User: How can a small protein grip a site where an exposed strand edge needs hydrogen-bond partners, while the neighbouring helices present mostly greasy side chains? The target is pyruvate synthase subunit porC from Clostridia.

Target: MVVDETLLSAVDVTAGLKKEGAIVINSSKSPAELRPLLKGYEGRVCTIDAGKISEEELGKNFPNTPMLAAIVRVSGVIGEEEFIKDMEGSFKHKFASKPQVIEGNMRALKRSLEEVQVG

Starting minibinder: MKYLVIEIENGKQKPYWNEDGKKYPAKPKVRFKIKKLDLELDVDKDEDADSRIIKFSLGDIPFLLIF

Expert: It has to satisfy both. The binder's C-terminal strand pairs with the backbone of target Ala22, Val24 and Asn26, while nonpolar side chains meet target Leu7, Leu68 and Ile71. All structures here are computer models, and binding effects are predicted by evaluating them, without measurement.

User: What happens on mutating binder isoleucine 34 to leucine and isoleucine 61 to leucine?

Expert: The modelled interface deteriorates. Leu61 trades target Gly21 and Ser75 for Glu20, Leu34 only grazes the target, and binder Phe63 loses target Val24 and Ile71. Altered branching may disturb the fit, but neither mutation can be singled out.

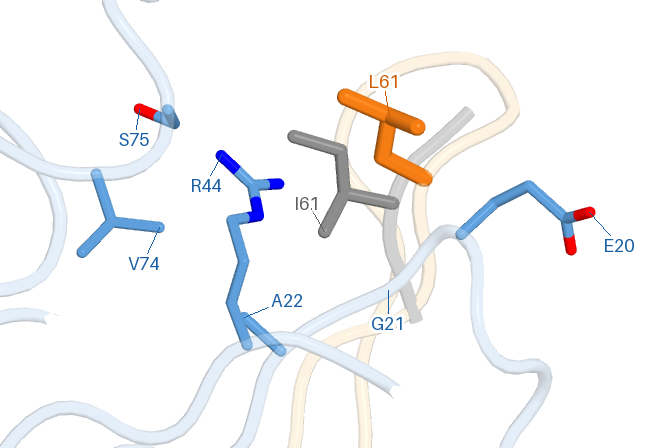
Isoleucine 61 to leucine near target Glu20, Gly21 and Ser75, with the old side chain gray, the new orange and target residues blue. In every panel, a dashed line is a polar contact in that particular model; only those that persist from model to model count as bonds in the text.

User: What about arginine 52 to tryptophan with isoleucine 66 to phenylalanine?

Expert: The pair is predicted to be neutral. Position 52 makes no lasting contact either way. Phe66 keeps target Ile23 and adds Val3, Leu7, Leu8, Val13 and Ile25, so broader contact need not bring a gain.

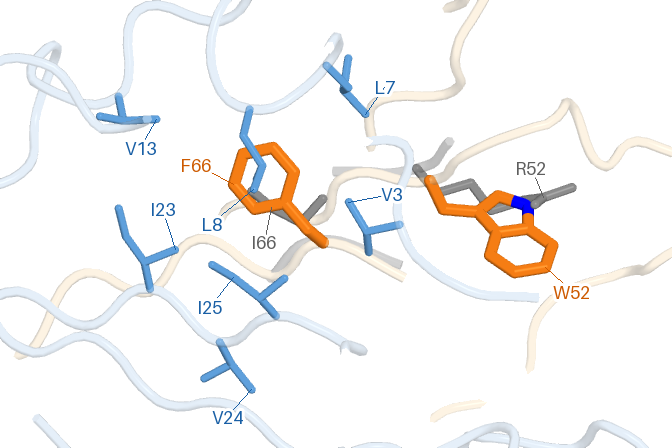
Isoleucine 66 to phenylalanine and arginine 52 to tryptophan, with target Leu7, Ile23 and Ile25.

User: And leucine 64 to valine?

Expert: Expected affinity is essentially unchanged. Valine, well suited to strands, still touches target Leu17 and Ile23 and keeps the backbone hydrogen bonds.

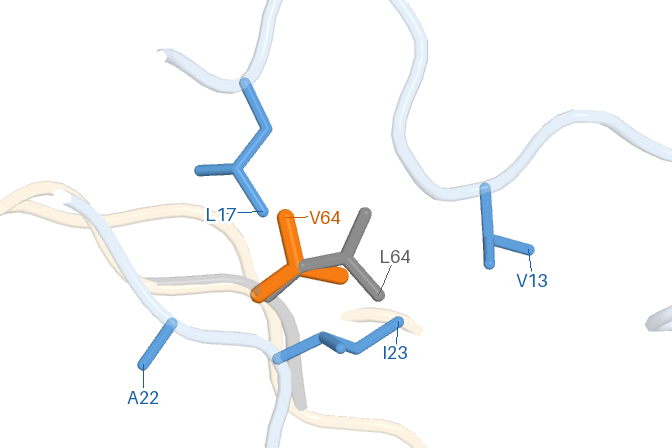
Leucine 64 to valine beside target Leu17 and Ile23.

User: Serine 51 to alanine?

Expert: This is predicted to be beneficial and becomes the current lead. Serine only brushes target Leu7, whereas alanine rests against it. Removing the hydroxyl probably suits that nonpolar neighbour.

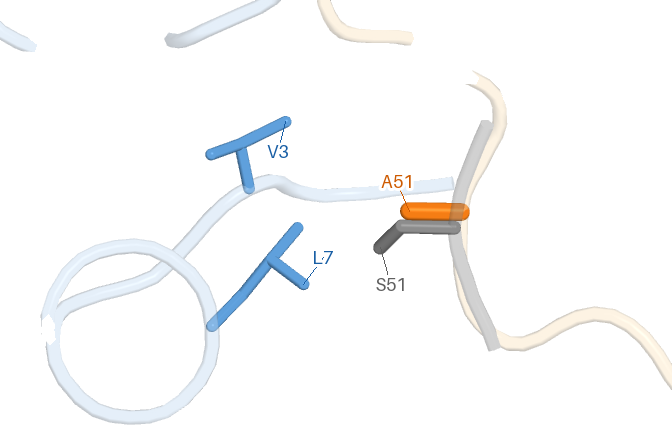
Serine 51 to alanine near target Val3 and Leu7.

User: From there, alanine 49 to aspartate with alanine 51 to tyrosine?

Expert: The design is expected to be a weaker binder. Position 49 remains off the interface. Tyr51 reaches target Val3 as well as Leu7, but binder Ile53 loses target Val11. The ring may crowd this corner, though the aspartate could also contribute.

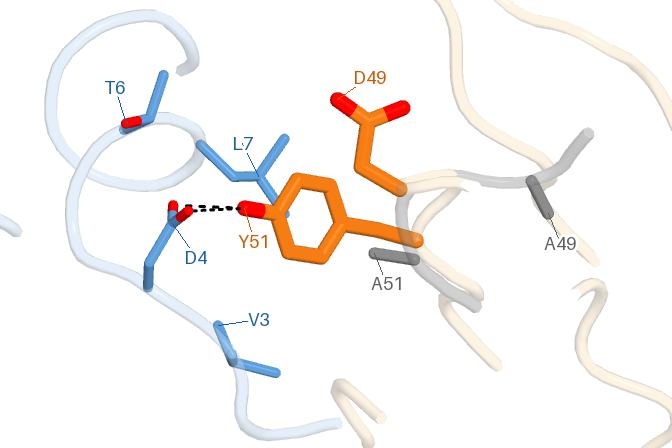
Alanine 51 to tyrosine and alanine 49 to aspartate, with target Val3 and Leu7.

User: What does phenylalanine 56 to tyrosine do?

Expert: The modelled interaction gets weaker. Phenylalanine lies against target Ile71, while tyrosine finds no stable contact. Its hydroxyl is probably hard to accommodate in hydrocarbon surroundings.

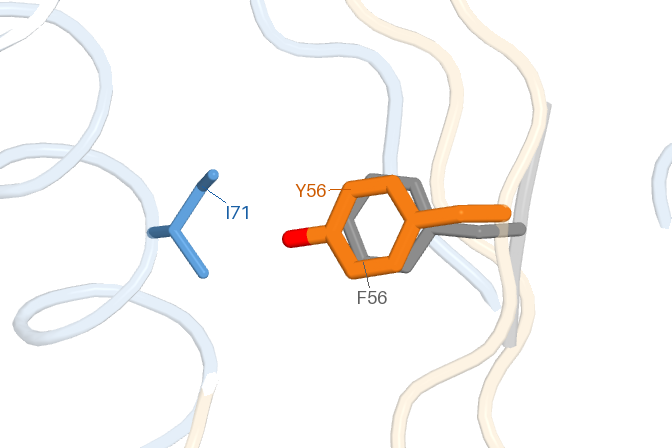
Phenylalanine 56 to tyrosine beside target Ile71.

User: Aspartate 42 to glutamate?

Expert: It is predicted to be neutral. Aspartate skims target Asn64, and the longer glutamate forms a salt bridge with target Lys94. The cost of shedding water may cancel that attraction.

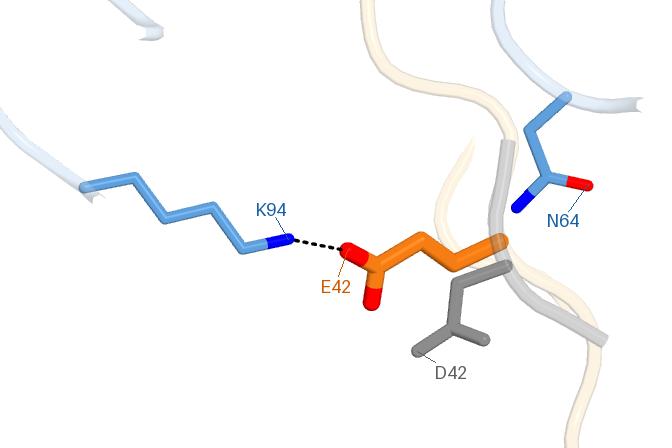
Aspartate 42 to glutamate with target Asn64 and Lys94.

User: How does phenylalanine 67 to threonine fare?

Expert: It is expected to reduce affinity. The ring spans target Pro63 and Met67, but threonine reaches only Met67, and binder Phe63 loses target Val24 and Ile71. The strand's end seems to benefit from a large nonpolar group.

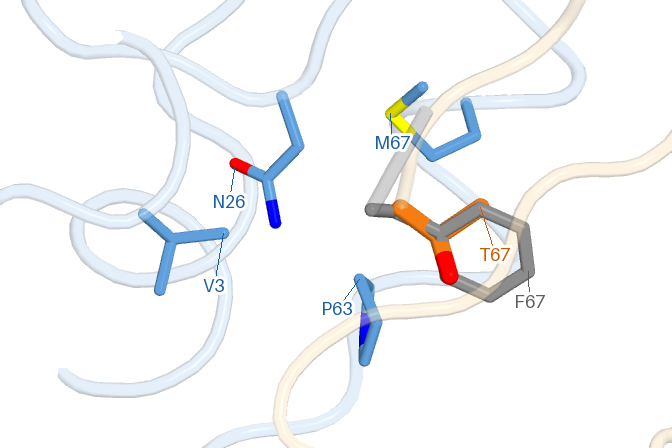
Phenylalanine 67 to threonine near target Pro63 and Met67.

User: Methionine 1 to serine together with proline 62 to alanine?

Expert: The modelled interface deteriorates sharply. Ser1 gives up methionine's packing against target Thr6 and Leu7. Ala62 keeps the backbone bond to target Ala22 but loses Leu17 and Gly21. Both remove nonpolar surface, and either could account for the drop.

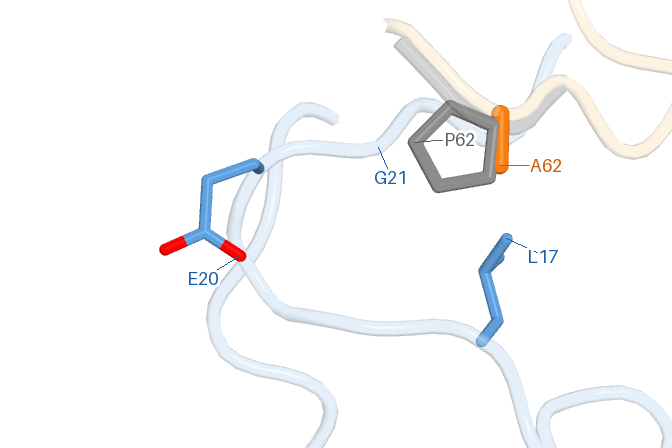
Proline 62 to alanine beside target Leu17 and Gly21.

User: Leucine 58 to aspartate with isoleucine 61 to leucine?

Expert: The combination is predicted to be deleterious. Asp58 loses leucine's contact with target Val77, plausibly because a carboxylate prefers water, and binder Phe56 leaves target Ile71. Leu61 still touches target Ser75, and its own effect remains unresolved.

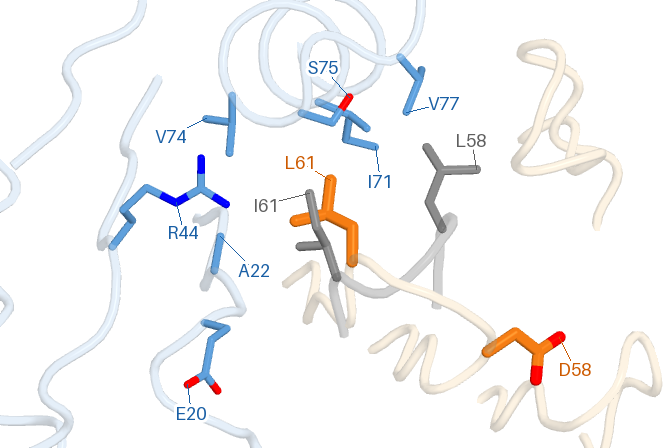
Leucine 58 to aspartate and isoleucine 61 to leucine, with target Ser75 and Val77.

User: Methionine 1 to arginine with leucine 64 to valine?

Expert: This is expected to be a stronger binder, and both mutations join Ala51 in the current lead. Arg1 keeps target Thr6 and trades Leu7 for a salt bridge with Asp4. Binder Tyr3 gains a hydrogen bond to target Leu7's backbone, although Ala51 loses its packing there. Val64 preserves leucine's contacts and was neutral alone, so arginine is the likelier cause.

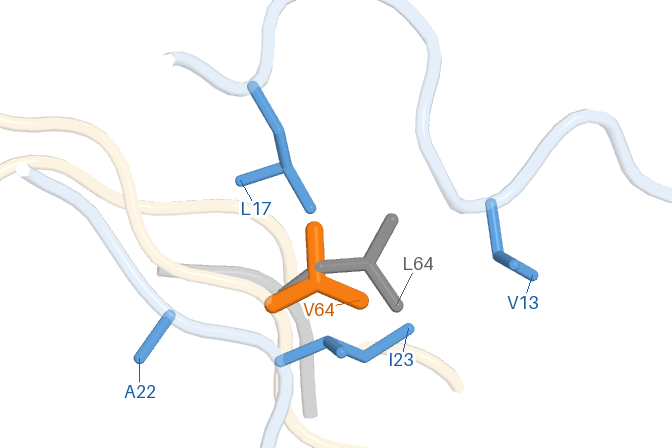
Leucine 64 to valine among target Val13, Leu17 and Ile23.

User: What about arginine 1 to glutamate?

Expert: The modelled interaction gets much weaker. The salt bridge gives way to a negative charge beside target Asp4, the binder shifts position, and its Tyr3 loses that hydrogen bond. Repulsion is the likely explanation.

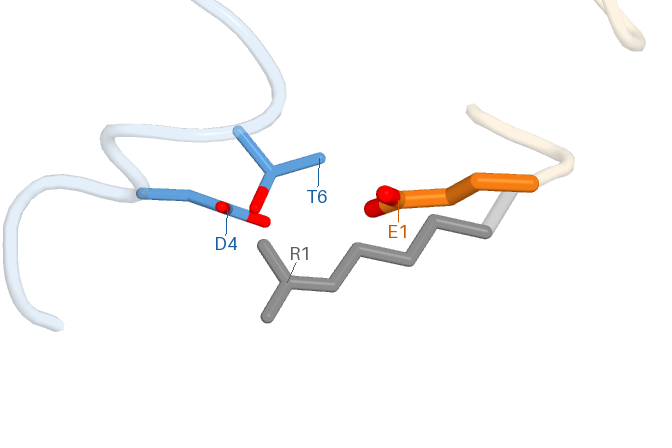
Arginine 1 to glutamate near target Asp4 and Thr6.

User: Aspartate 50 to glutamate with leucine 65 to phenylalanine?

Expert: Together they are expected to reduce affinity. Position 50 still grazes target Met1, and Phe65 meets target Val24, Met67 and Ile71 just as leucine does. The contacts do not explain the decline.

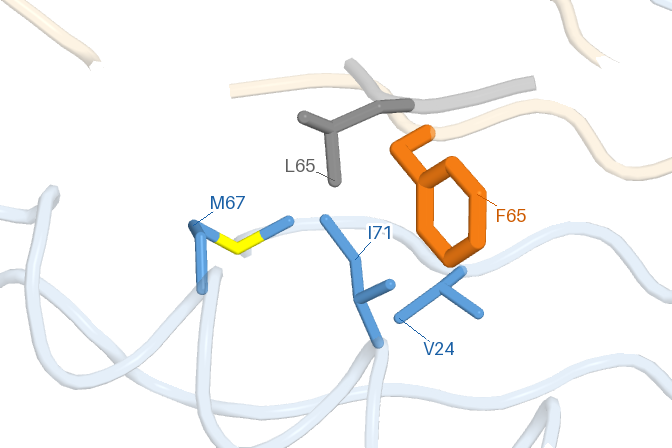
Leucine 65 to phenylalanine among target Val24, Met67 and Ile71.

User: Leucine 39 to phenylalanine with aspartate 42 to glutamate?

Expert: The modelled interface holds steady. Position 39 exchanges target Phe83 for Leu68, one nonpolar partner for another. Glu42 only skims target Asn64 here, without the earlier salt bridge.

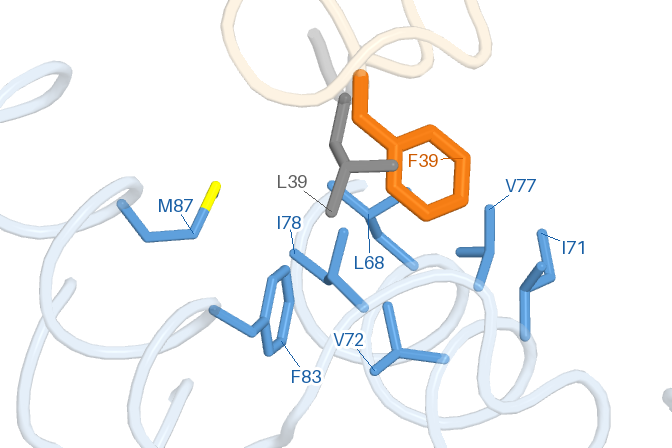
Leucine 39 to phenylalanine near target Leu68 and Phe83.

User: Phenylalanine 63 to valine?

Expert: Predicted affinity stays about the same. The ring covers target Ala22, Val74 and Ser75, whereas valine only brushes Leu17, Ala22 and Val24. New contacts elsewhere, such as binder Leu37 against target Val77, may compensate.

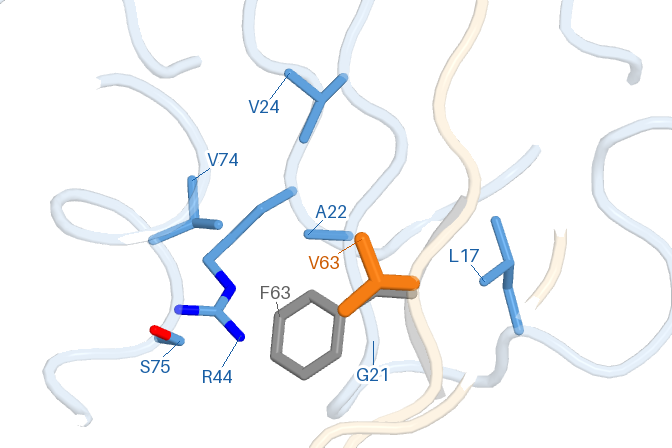
Phenylalanine 63 to valine near target Ala22, Val74 and Ser75.

User: Leucine 41 to isoleucine?

Expert: The prediction is neutral. Isoleucine loses packing against target Asn64 and Leu68 but keeps the backbone hydrogen bond to Asn64, which may matter more.

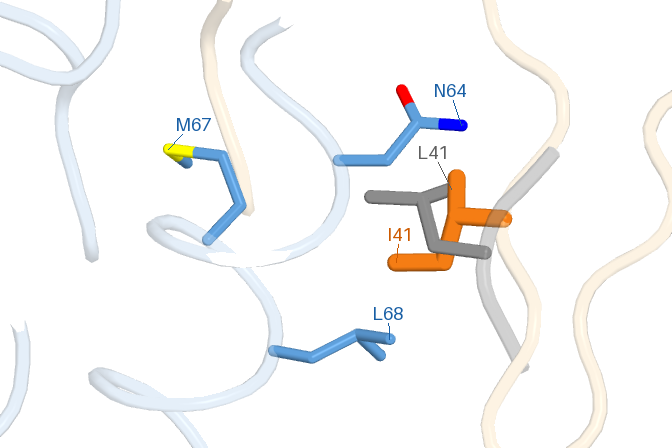
Leucine 41 to isoleucine beside target Asn64 and Leu68.

User: And leucine 37 to glycine?

Expert: It is expected to enhance affinity, making this the current lead. Leu37 has no persistent contact in the preceding lead, and glycine merely grazes target Asp86. Binder Lys36 now meets target Ile78, and binder Ile66 reaches target Val3. Glycine may let the loop settle more favorably.

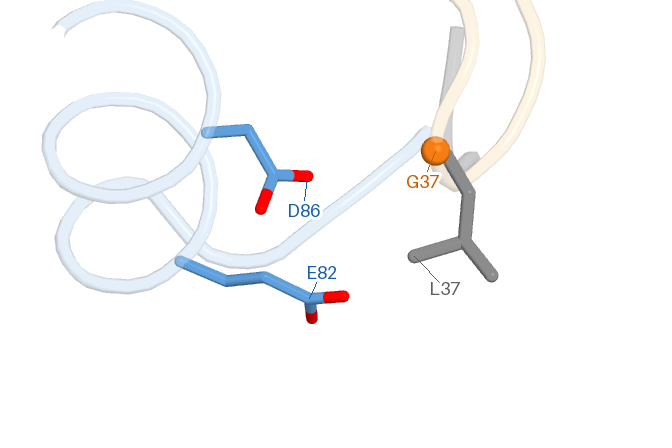
Leucine 37 to glycine near target Glu82 and Asp86.

User: Which design comes out best overall?

Expert: That one, carrying Arg1, Gly37, Ala51 and Val64. Its interface is confidently modelled, and it is expected to be a much stronger binder than the starting design.

Best design: RKYLVIEIENGKQKPYWNEDGKKYPAKPKVRFKIKKGDLELDVDKDEDADARIIKFSLGDIPFVLIF

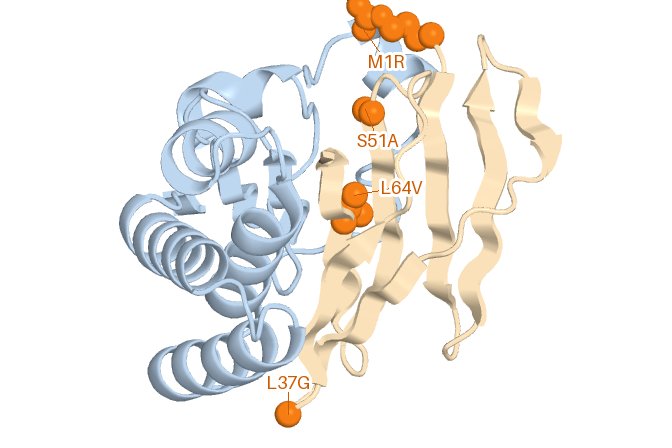
The whole final complex, with the target pale blue, the binder pale orange and side chains that differ from the start as orange spheres.

User: So what does this target want from a binder?

Expert: The predictions favor a strand whose backbone, at binder positions 62, 64 and 66, pairs with target Ala22, Val24 and Asn26. Along it, they favor nonpolar side chains: leucine or valine at 64, leucine at 65 and phenylalanine at 67, with latitude at 63 and 66. Binder Phe56 suits target Ile71, and position 41 supplies a backbone bond to target Asn64.

At the edges, the models prefer arginine at binder position 1, facing target Asp4, alanine over serine at 51, and glycine in the loop at 37.

They disfavor a negative charge at 1, tyrosine at 56 and threonine at 67. Tyr51, Asp58, Leu61, Phe65 and the loss of Pro62 also warrant caution, though each appears only alongside another mutation. Extra contacts or an added salt bridge do not by themselves ensure better predicted binding.